Biochemist: What is the target, and where does the binder sit?

Structural biologist: It is a GrlR family regulatory protein from Cognatishimia. A 66-residue minibinder lays its sheet against several target strands and neighbouring loops. All structures here are predicted, and the outcomes are computed from them, not measured.

Biochemist: The target sequence is: MAHPTDGYYEVNFASNVGNVGAGKLTMKDLTISGVDVGFLYDGAFQELKDDEYTGHVELRQHNKDMESVFGDFQTYKLMLKGQIRDGKAELSATMVGQEDLSLSVQMSRVSTHRRPRGF

The starting binder is: MYSYSGNGDYEVLESKDYYDEENDRLIEDFELLFRSKKDGKRYLADLKVYSSDGKIDYELKKRPVN

Here is the predicted structure of the unmutated complex.
Amino acid sequence: MAHPTDGYYEVNFASNVGNVGAGKLTMKDLTISGVDVGFLYDGAFQELKDDEYTGHVELRQHNKDMESVFGDFQTYKLMLKGQIRDGKAELSATMVGQEDLSLSVQMSRVSTHRRPRGF
Amino acid sequence: MYSYSGNGDYEVLESKDYYDEENDRLIEDFELLFRSKKDGKRYLADLKVYSSDGKIDYELKKRPVN
Repeated sequence: MAHPTDGYYEVNFASNVGNVGAGKLTMKDLTISGVDVGFLYDGAFQELKDDEYTGHVELRQHNKDMESVFGDFQTYKLMLKGQIRDGKAELSATMVGQEDLSLSVQMSRVSTHRRPRGF
Repeated sequence: MYSYSGNGDYEVLESKDYYDEENDRLIEDFELLFRSKKDGKRYLADLKVYSSDGKIDYELKKRPVN
């Protein structure tokens, strides 16, 4: 039975100091795998109530020439919370161990079929 | 000029996506221009993202540009 959040997502994020970024991820059974030009993402969400979620994501640098939005971190963890509904997510995130470092995170599921687009 | 990443400015120059029906996966190919904070040089990069059934893989090729 497929979880209603399963799918491929575009991710956009903005730090509390104005830096922005984008990435791609897939969600399957609340498990997350993702990537951008600098980092790999690996994590999971946990359901609370009424489309509310909490989650954790570990980020690991794969490209030494791209620093994190937070600076010179090679590996770090985020705690996330917010809503995921109808293929859209609005989440806030903070770095574990550095609570004043935060992101707003928006995710949108791509409307795709395996063969033709839009079906 | 705007920035897309918190660890440096980058710009998506081109993106393409298509389905690989033989392997049942989404392939997204991005051409990017970014500036490294380590050496100050701009890099041209090709990032390919392979997404299937809850898994993601990627390939990154980059080279500095003048």

Each step modifies the running best. What happens with the first binder substitutions, F34H and K37E?

Structural biologist: Phe34, on binder strand 2, rests against target Val37, Asp65 and Met66, while loop residue Lys37 meets target Glu67. The pair is predicted to be very damaging, and no reliable complex emerges. Lost hydrophobic surface or repulsion between glutamates could be responsible.

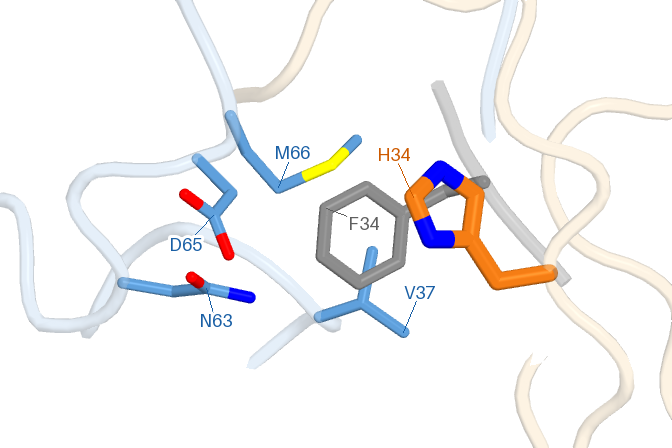
F34H, with the old side chain gray, the new one orange, and target Val37, Asp65 and Met66 blue. Only one of the repeated predictions is pictured each time, with dashes for its possible hydrogen bonds; the discussion ignores those that don't recur across predictions.

Biochemist: What about E28D with I56N?

Structural biologist: Glu28 on strand 2 forms a salt bridge with target Lys24, and Ile56 on strand 4 covers target Leu25, Ser33, Gly34 and Val35. The variant scores below the start. The bridge survives, but the binder shifts, and Asn56 hydrogen-bonds to target Thr26 and Ser33. Those bonds may not repay the lost nonpolar packing.

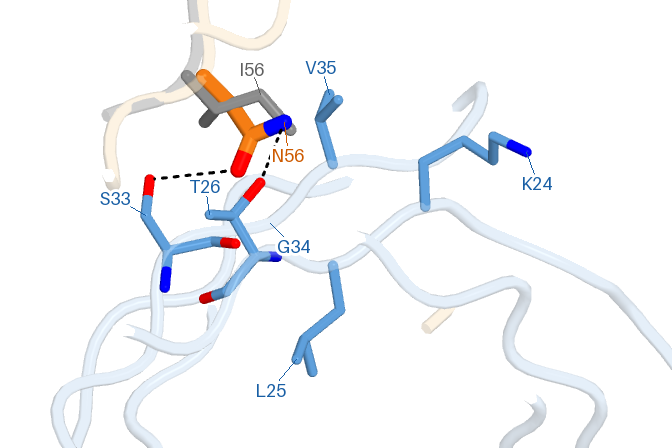
I56N beside target Leu25, Thr26, Ser33 and Val35.

Biochemist: And I56Y, alongside L47D?

Structural biologist: Ile56 covers that same patch, and Leu47 on strand 3 touches target Asp36 and Val37. By the model, this design is far less likely to bind. Its placement is uncertain, but tyrosine may be too bulky, and the new aspartate could repel target Asp36.

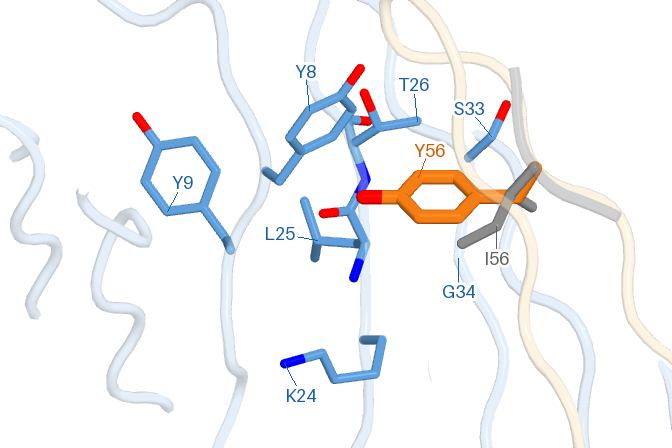
I56Y laid onto the earlier pose, near target Lys24, Leu25, Thr26 and Ser33.

Biochemist: How do Y19R, F34M and D53E fare?

Structural biologist: Tyr19 on strand 1 lies along target Thr112, His113 and Arg114, Phe34 sits by target Met66, and loop residue Asp53 pairs with target Lys28. The set is predicted to diminish binding sharply. No dependable arrangement appears, so repulsion between the new arginine and target Arg114 is only a guess.

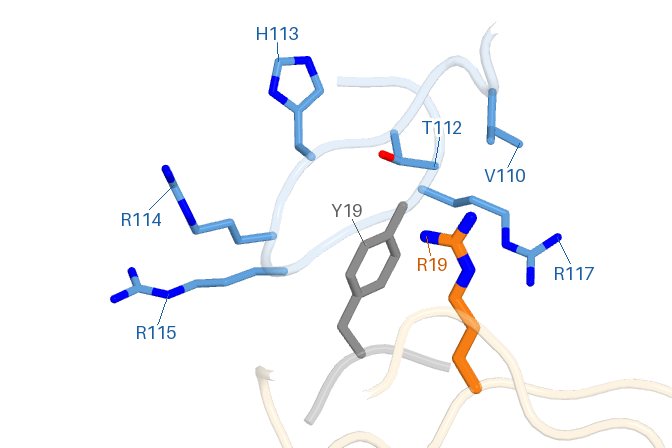
Y19R superimposed on the earlier pose, near target Thr112, His113 and Arg114.

Biochemist: What of V49A, S51T and K62R?

Structural biologist: On strand 3, Val49 touches target Val35 and Ser51 touches target Tyr8. Lys62 on strand 4 hydrogen-bonds to target Asn63 and pairs with target Asp65. This step scores far below the start and yields no convincing complex. Alanine may leave a gap, or either larger replacement may fit poorly.

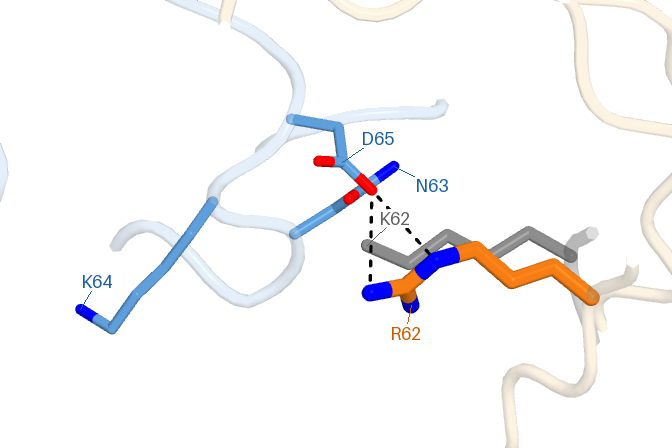
K62R with target Asn63, Lys64 and Asp65.

Biochemist: Suppose the substitutions are F34W and S36P?

Structural biologist: Phe34 contacts target Val37, Asp65 and Met66, and its strand neighbour Ser36 hydrogen-bonds to that aspartate. Together the changes are predicted to be highly damaging. The binder moves, Trp34 trades target Val37 for Asn63, and binder Leu32 also loses that valine. Proline still touches the aspartate, but cannot donate a hydrogen bond and may distort the strand.

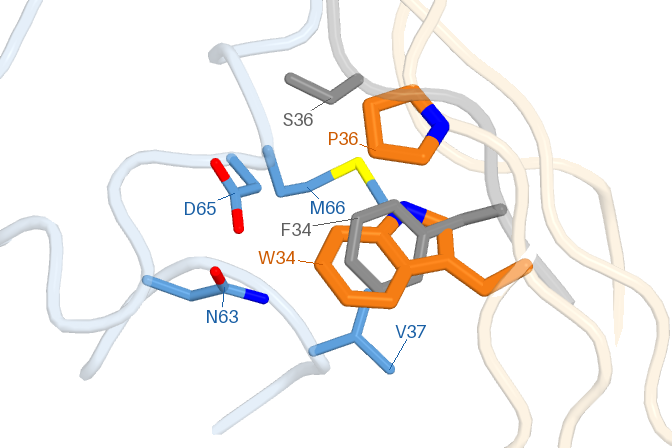
F34W and S36P near target Val37, Asn63, Asp65 and Met66.

Biochemist: How does I56F with K62V turn out?

Structural biologist: Ile56 lies over target Leu25 and Ser33 to Val35, and Lys62 has polar partners in target Asn63 and Asp65. The variant is much less likely to bind, by the model, which cannot place it with any certainty. A ring may be too large at position 56, and valine can supply neither lysine's hydrogen bond nor its salt bridge.

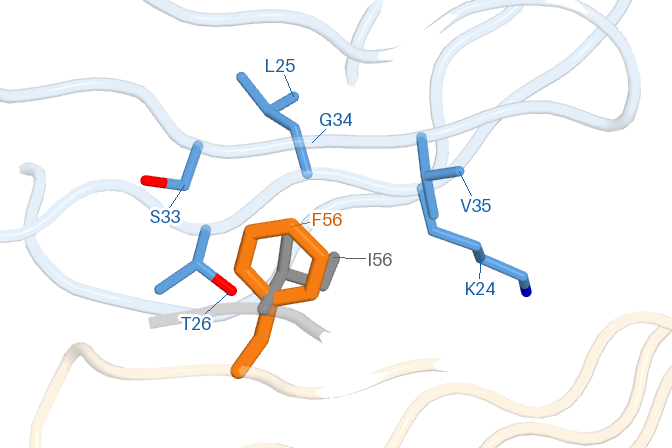
I56F near target Leu25, Ser33, Gly34 and Val35.

Biochemist: What do Y4W, N7Q and L60I do?

Structural biologist: In the binder's opening loop, Tyr4 grazes target Val20, and Asn7 lies against target Met66, Glu67 and Ser68. Leu60 on strand 4 meets target Asn63. The result is less likely to bind, by the model. Trp4 reaches target Met66 and Ser68, but Gln7 and Ile60 keep only glancing contacts, losses that may outweigh the gain.

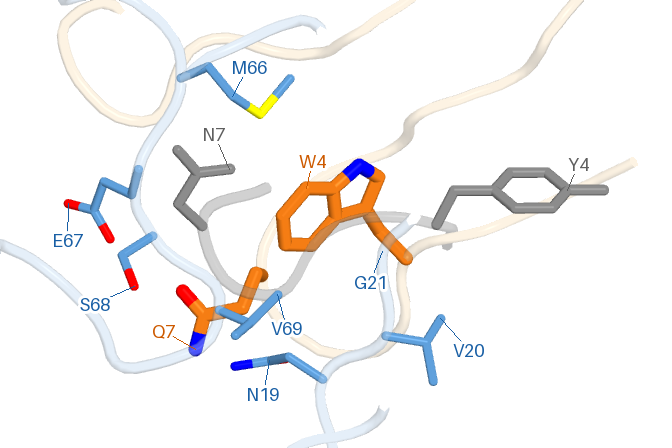
Y4W and N7Q among target Asn19, Val20, Met66 and Ser68.

Biochemist: And Y10V, R35N and L47E?

Structural biologist: Tyr10 on strand 1 and Leu47 both touch target Val37, while Arg35 on strand 2 skims target Asp65. These substitutions are predicted to diminish binding. Val10 meets target Met66 instead, Asn35 and Glu47 make little contact, and binder Phe30 leaves target Lys24. Poorer coverage of target Val37 is a plausible cause.

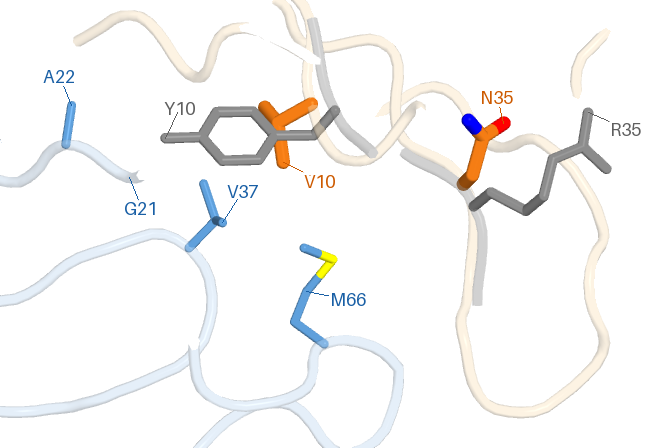
Y10V and R35N with target Val37 and Met66.

Biochemist: How about N7K with V49I?

Structural biologist: Asn7 lies along target Met66 to Ser68, and Val49 touches target Val35. The pair is predicted to boost binding and becomes the running best. Ile49 keeps that valine and also reaches target Lys24, whereas Lys7 only brushes target Asn19. Isoleucine's extra carbon may fill space at the interface, though neither substitution is tested alone.

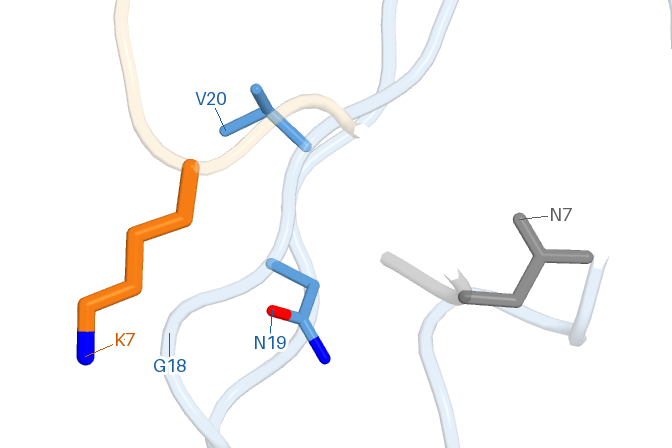
N7K near target Gly18, Asn19 and Val20, with the old binder superimposed on the new pose.

Biochemist: From that design, what follows from L26W and L60H?

Structural biologist: Leu26 on strand 2 leans on target Tyr8, and Leu60 on target Asn63. The variant scores far below the running best, with no trustworthy placement. Tryptophan may crowd the tyrosine, or histidine may be a poor replacement for leucine's nonpolar surface.

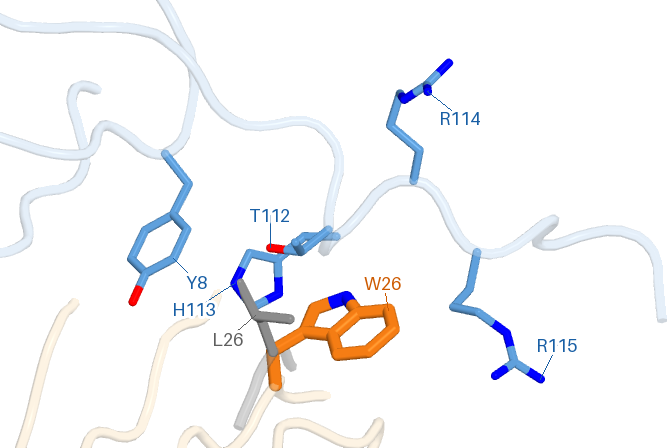
L26W beside target Tyr8, Thr112 and Arg114.

Biochemist: What happens with K7T, G8H and Y58S?

Structural biologist: Loop residues Lys7 and Gly8 have little or no contact, but Tyr58 on strand 4 spans target Val35, Leu40 and His62. The combination is predicted to be severely damaging. Thr7 and His8 find no lasting partner, and Ser58 loses target Val35. Some contacts form elsewhere, yet binder Leu26 and Glu28 let go of target Tyr8 and Lys24. The ring at position 58 may help seat the whole sheet.

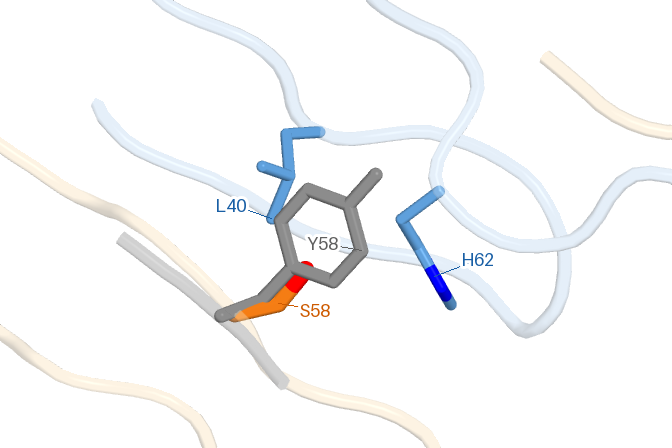
Y58S near target Leu40 and His62, with the old binder laid onto the new pose.

Biochemist: And G6L, D46N and S51A?

Structural biologist: Loop residue Gly6 grazes target Val20, Asp46 on strand 3 has no stable partner, and Ser51 meets target Tyr8 through packing and a backbone hydrogen bond. This step is predicted to be advantageous, and all three substitutions carry forward. Leu6 and Asn46 make no steady contact. Ala51 stays against target Tyr8, binder Glu28 now touches and hydrogen-bonds to that tyrosine, and binder Leu26 gains target Thr112. Alanine may let this region settle closer, although the other changes could act indirectly.

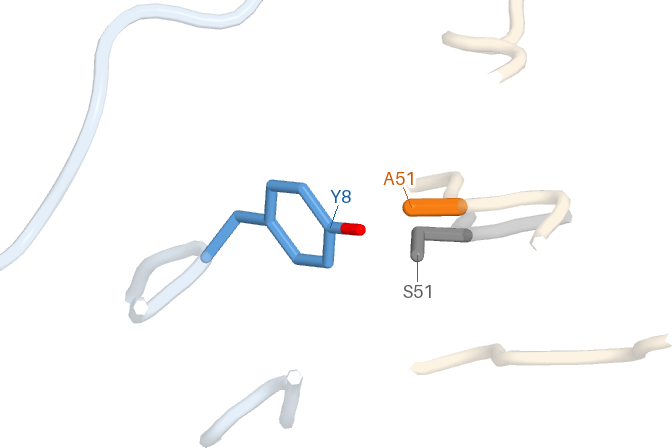
S51A next to target Tyr8.

Biochemist: What does D17E with F34W give?

Structural biologist: Asp17 on strand 1 skims target Arg117, and Phe34 now rests on target Asp65 and Met66. The pair is predicted to be tolerated, scoring about level, so the running best stays. Glu17 has no regular partner. Trp34 adds target Val37 and a hydrogen bond to the backbone of target Asp65, but binder Ser36 loses its bond to that residue. Gains and losses may cancel. Tryptophan can evidently fit here, which casts suspicion on the earlier proline, though the background differs.

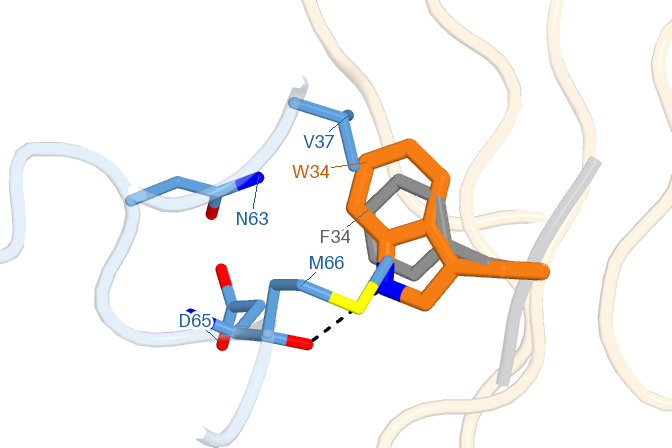
F34W among target Val37, Asn63, Asp65 and Met66.

Biochemist: How do L6D, K7N and E28Y compare?

Structural biologist: Leu6 and Lys7 have no persistent contacts, while Glu28 engages target Tyr8 and Lys24. By the model, the variant is about as likely to bind, and it is not kept. Tyr28 lies against the lysine, giving up the salt bridge and hydrogen bond. New contacts from binder Phe30 to that lysine and binder Ser52 to target Thr26 may compensate.

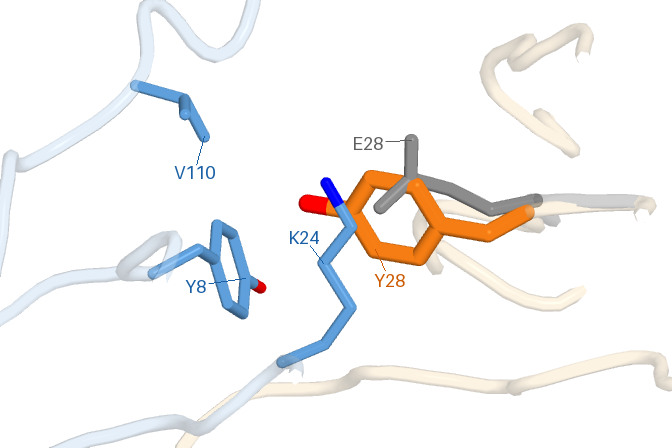
E28Y with target Tyr8, Lys24 and Val110.

Biochemist: What about L32E, K55Q and L60Y?

Structural biologist: Leu32 on strand 2 covers target Val37. On strand 4, Lys55 brushes target Thr26 and Leu60 meets target Asn63. The set is predicted to diminish binding greatly. Gln55 remains marginal, while Tyr60 gains target His62 and a hydrogen bond to target Asn63. However, Glu32 puts a charge against valine, and binder Glu28, Ile56 and Lys62 each lose some packing. Either effect could outweigh the new bond.

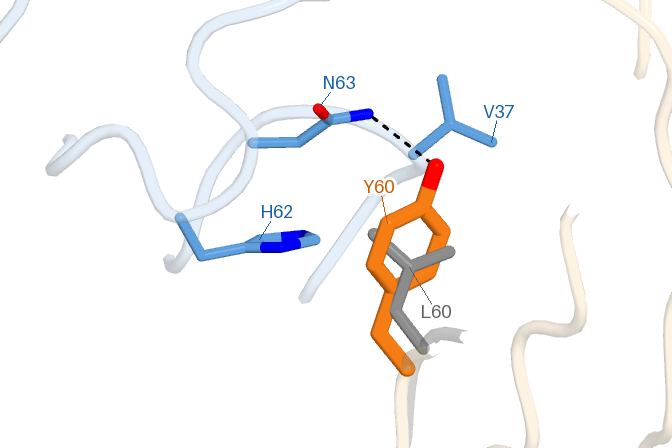
L60Y beside target Val37, His62 and Asn63.

Biochemist: And Y19Q, L26I and A51Q?

Structural biologist: Tyr19 contacts target Thr112 and Arg114, Leu26 contacts target Tyr8 and Thr112, and Ala51 shares that tyrosine. This design scores below the running best. The binder shifts, and although Gln51 keeps its partner, Gln19 and Ile26 hardly reach the target. Looser packing along this edge is the likely cost.

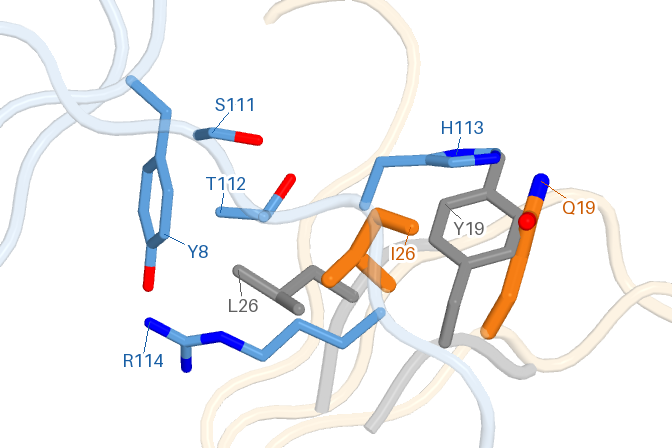
Y19Q and L26I near target Tyr8, Thr112, His113 and Arg114.

Biochemist: Which design is best overall?

Structural biologist: The one carrying G6L, N7K, D46N, V49I and S51A. It scores far above the start, and its interface is predicted with confidence. Its sequence is: MYSYSLKGDYEVLESKDYYDEENDRLIEDFELLFRSKKDGKRYLANLKIYASDGKIDYELKKRPVN

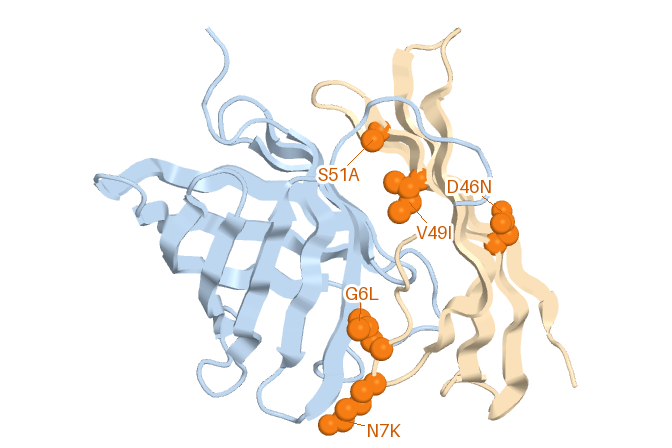
The final complex, with the target pale blue, the binder pale orange, and side chains that differ from the start as orange spheres.

Biochemist: So what does this target want from a binder?

Structural biologist: The predictions favor a sheet with a hydrophobic centre: binder Tyr10, Leu32 and Leu47 around target Val37, and binder Ile49, Ile56 and Tyr58 over target Val35. On one flank, they favor phenylalanine or tryptophan at binder position 34 against target Met66, binder Leu60 against target Asn63, and binder Ser36 and Lys62 as polar partners for target Asp65. On the other, binder Leu26 and a small Ala51 suit target Tyr8, binder Tyr19 lies along target Arg114, and binder Asp53 pairs with target Lys28. Binder positions 6, 7 and 28 appear more forgiving.

Because substitutions always come in groups, individual preferences remain inferences. Still, the predictions argue against acids at binder positions 32 and 47, polar or aromatic replacements at 56, rings at 60, proline at 36, and smaller side chains at 49 or 58.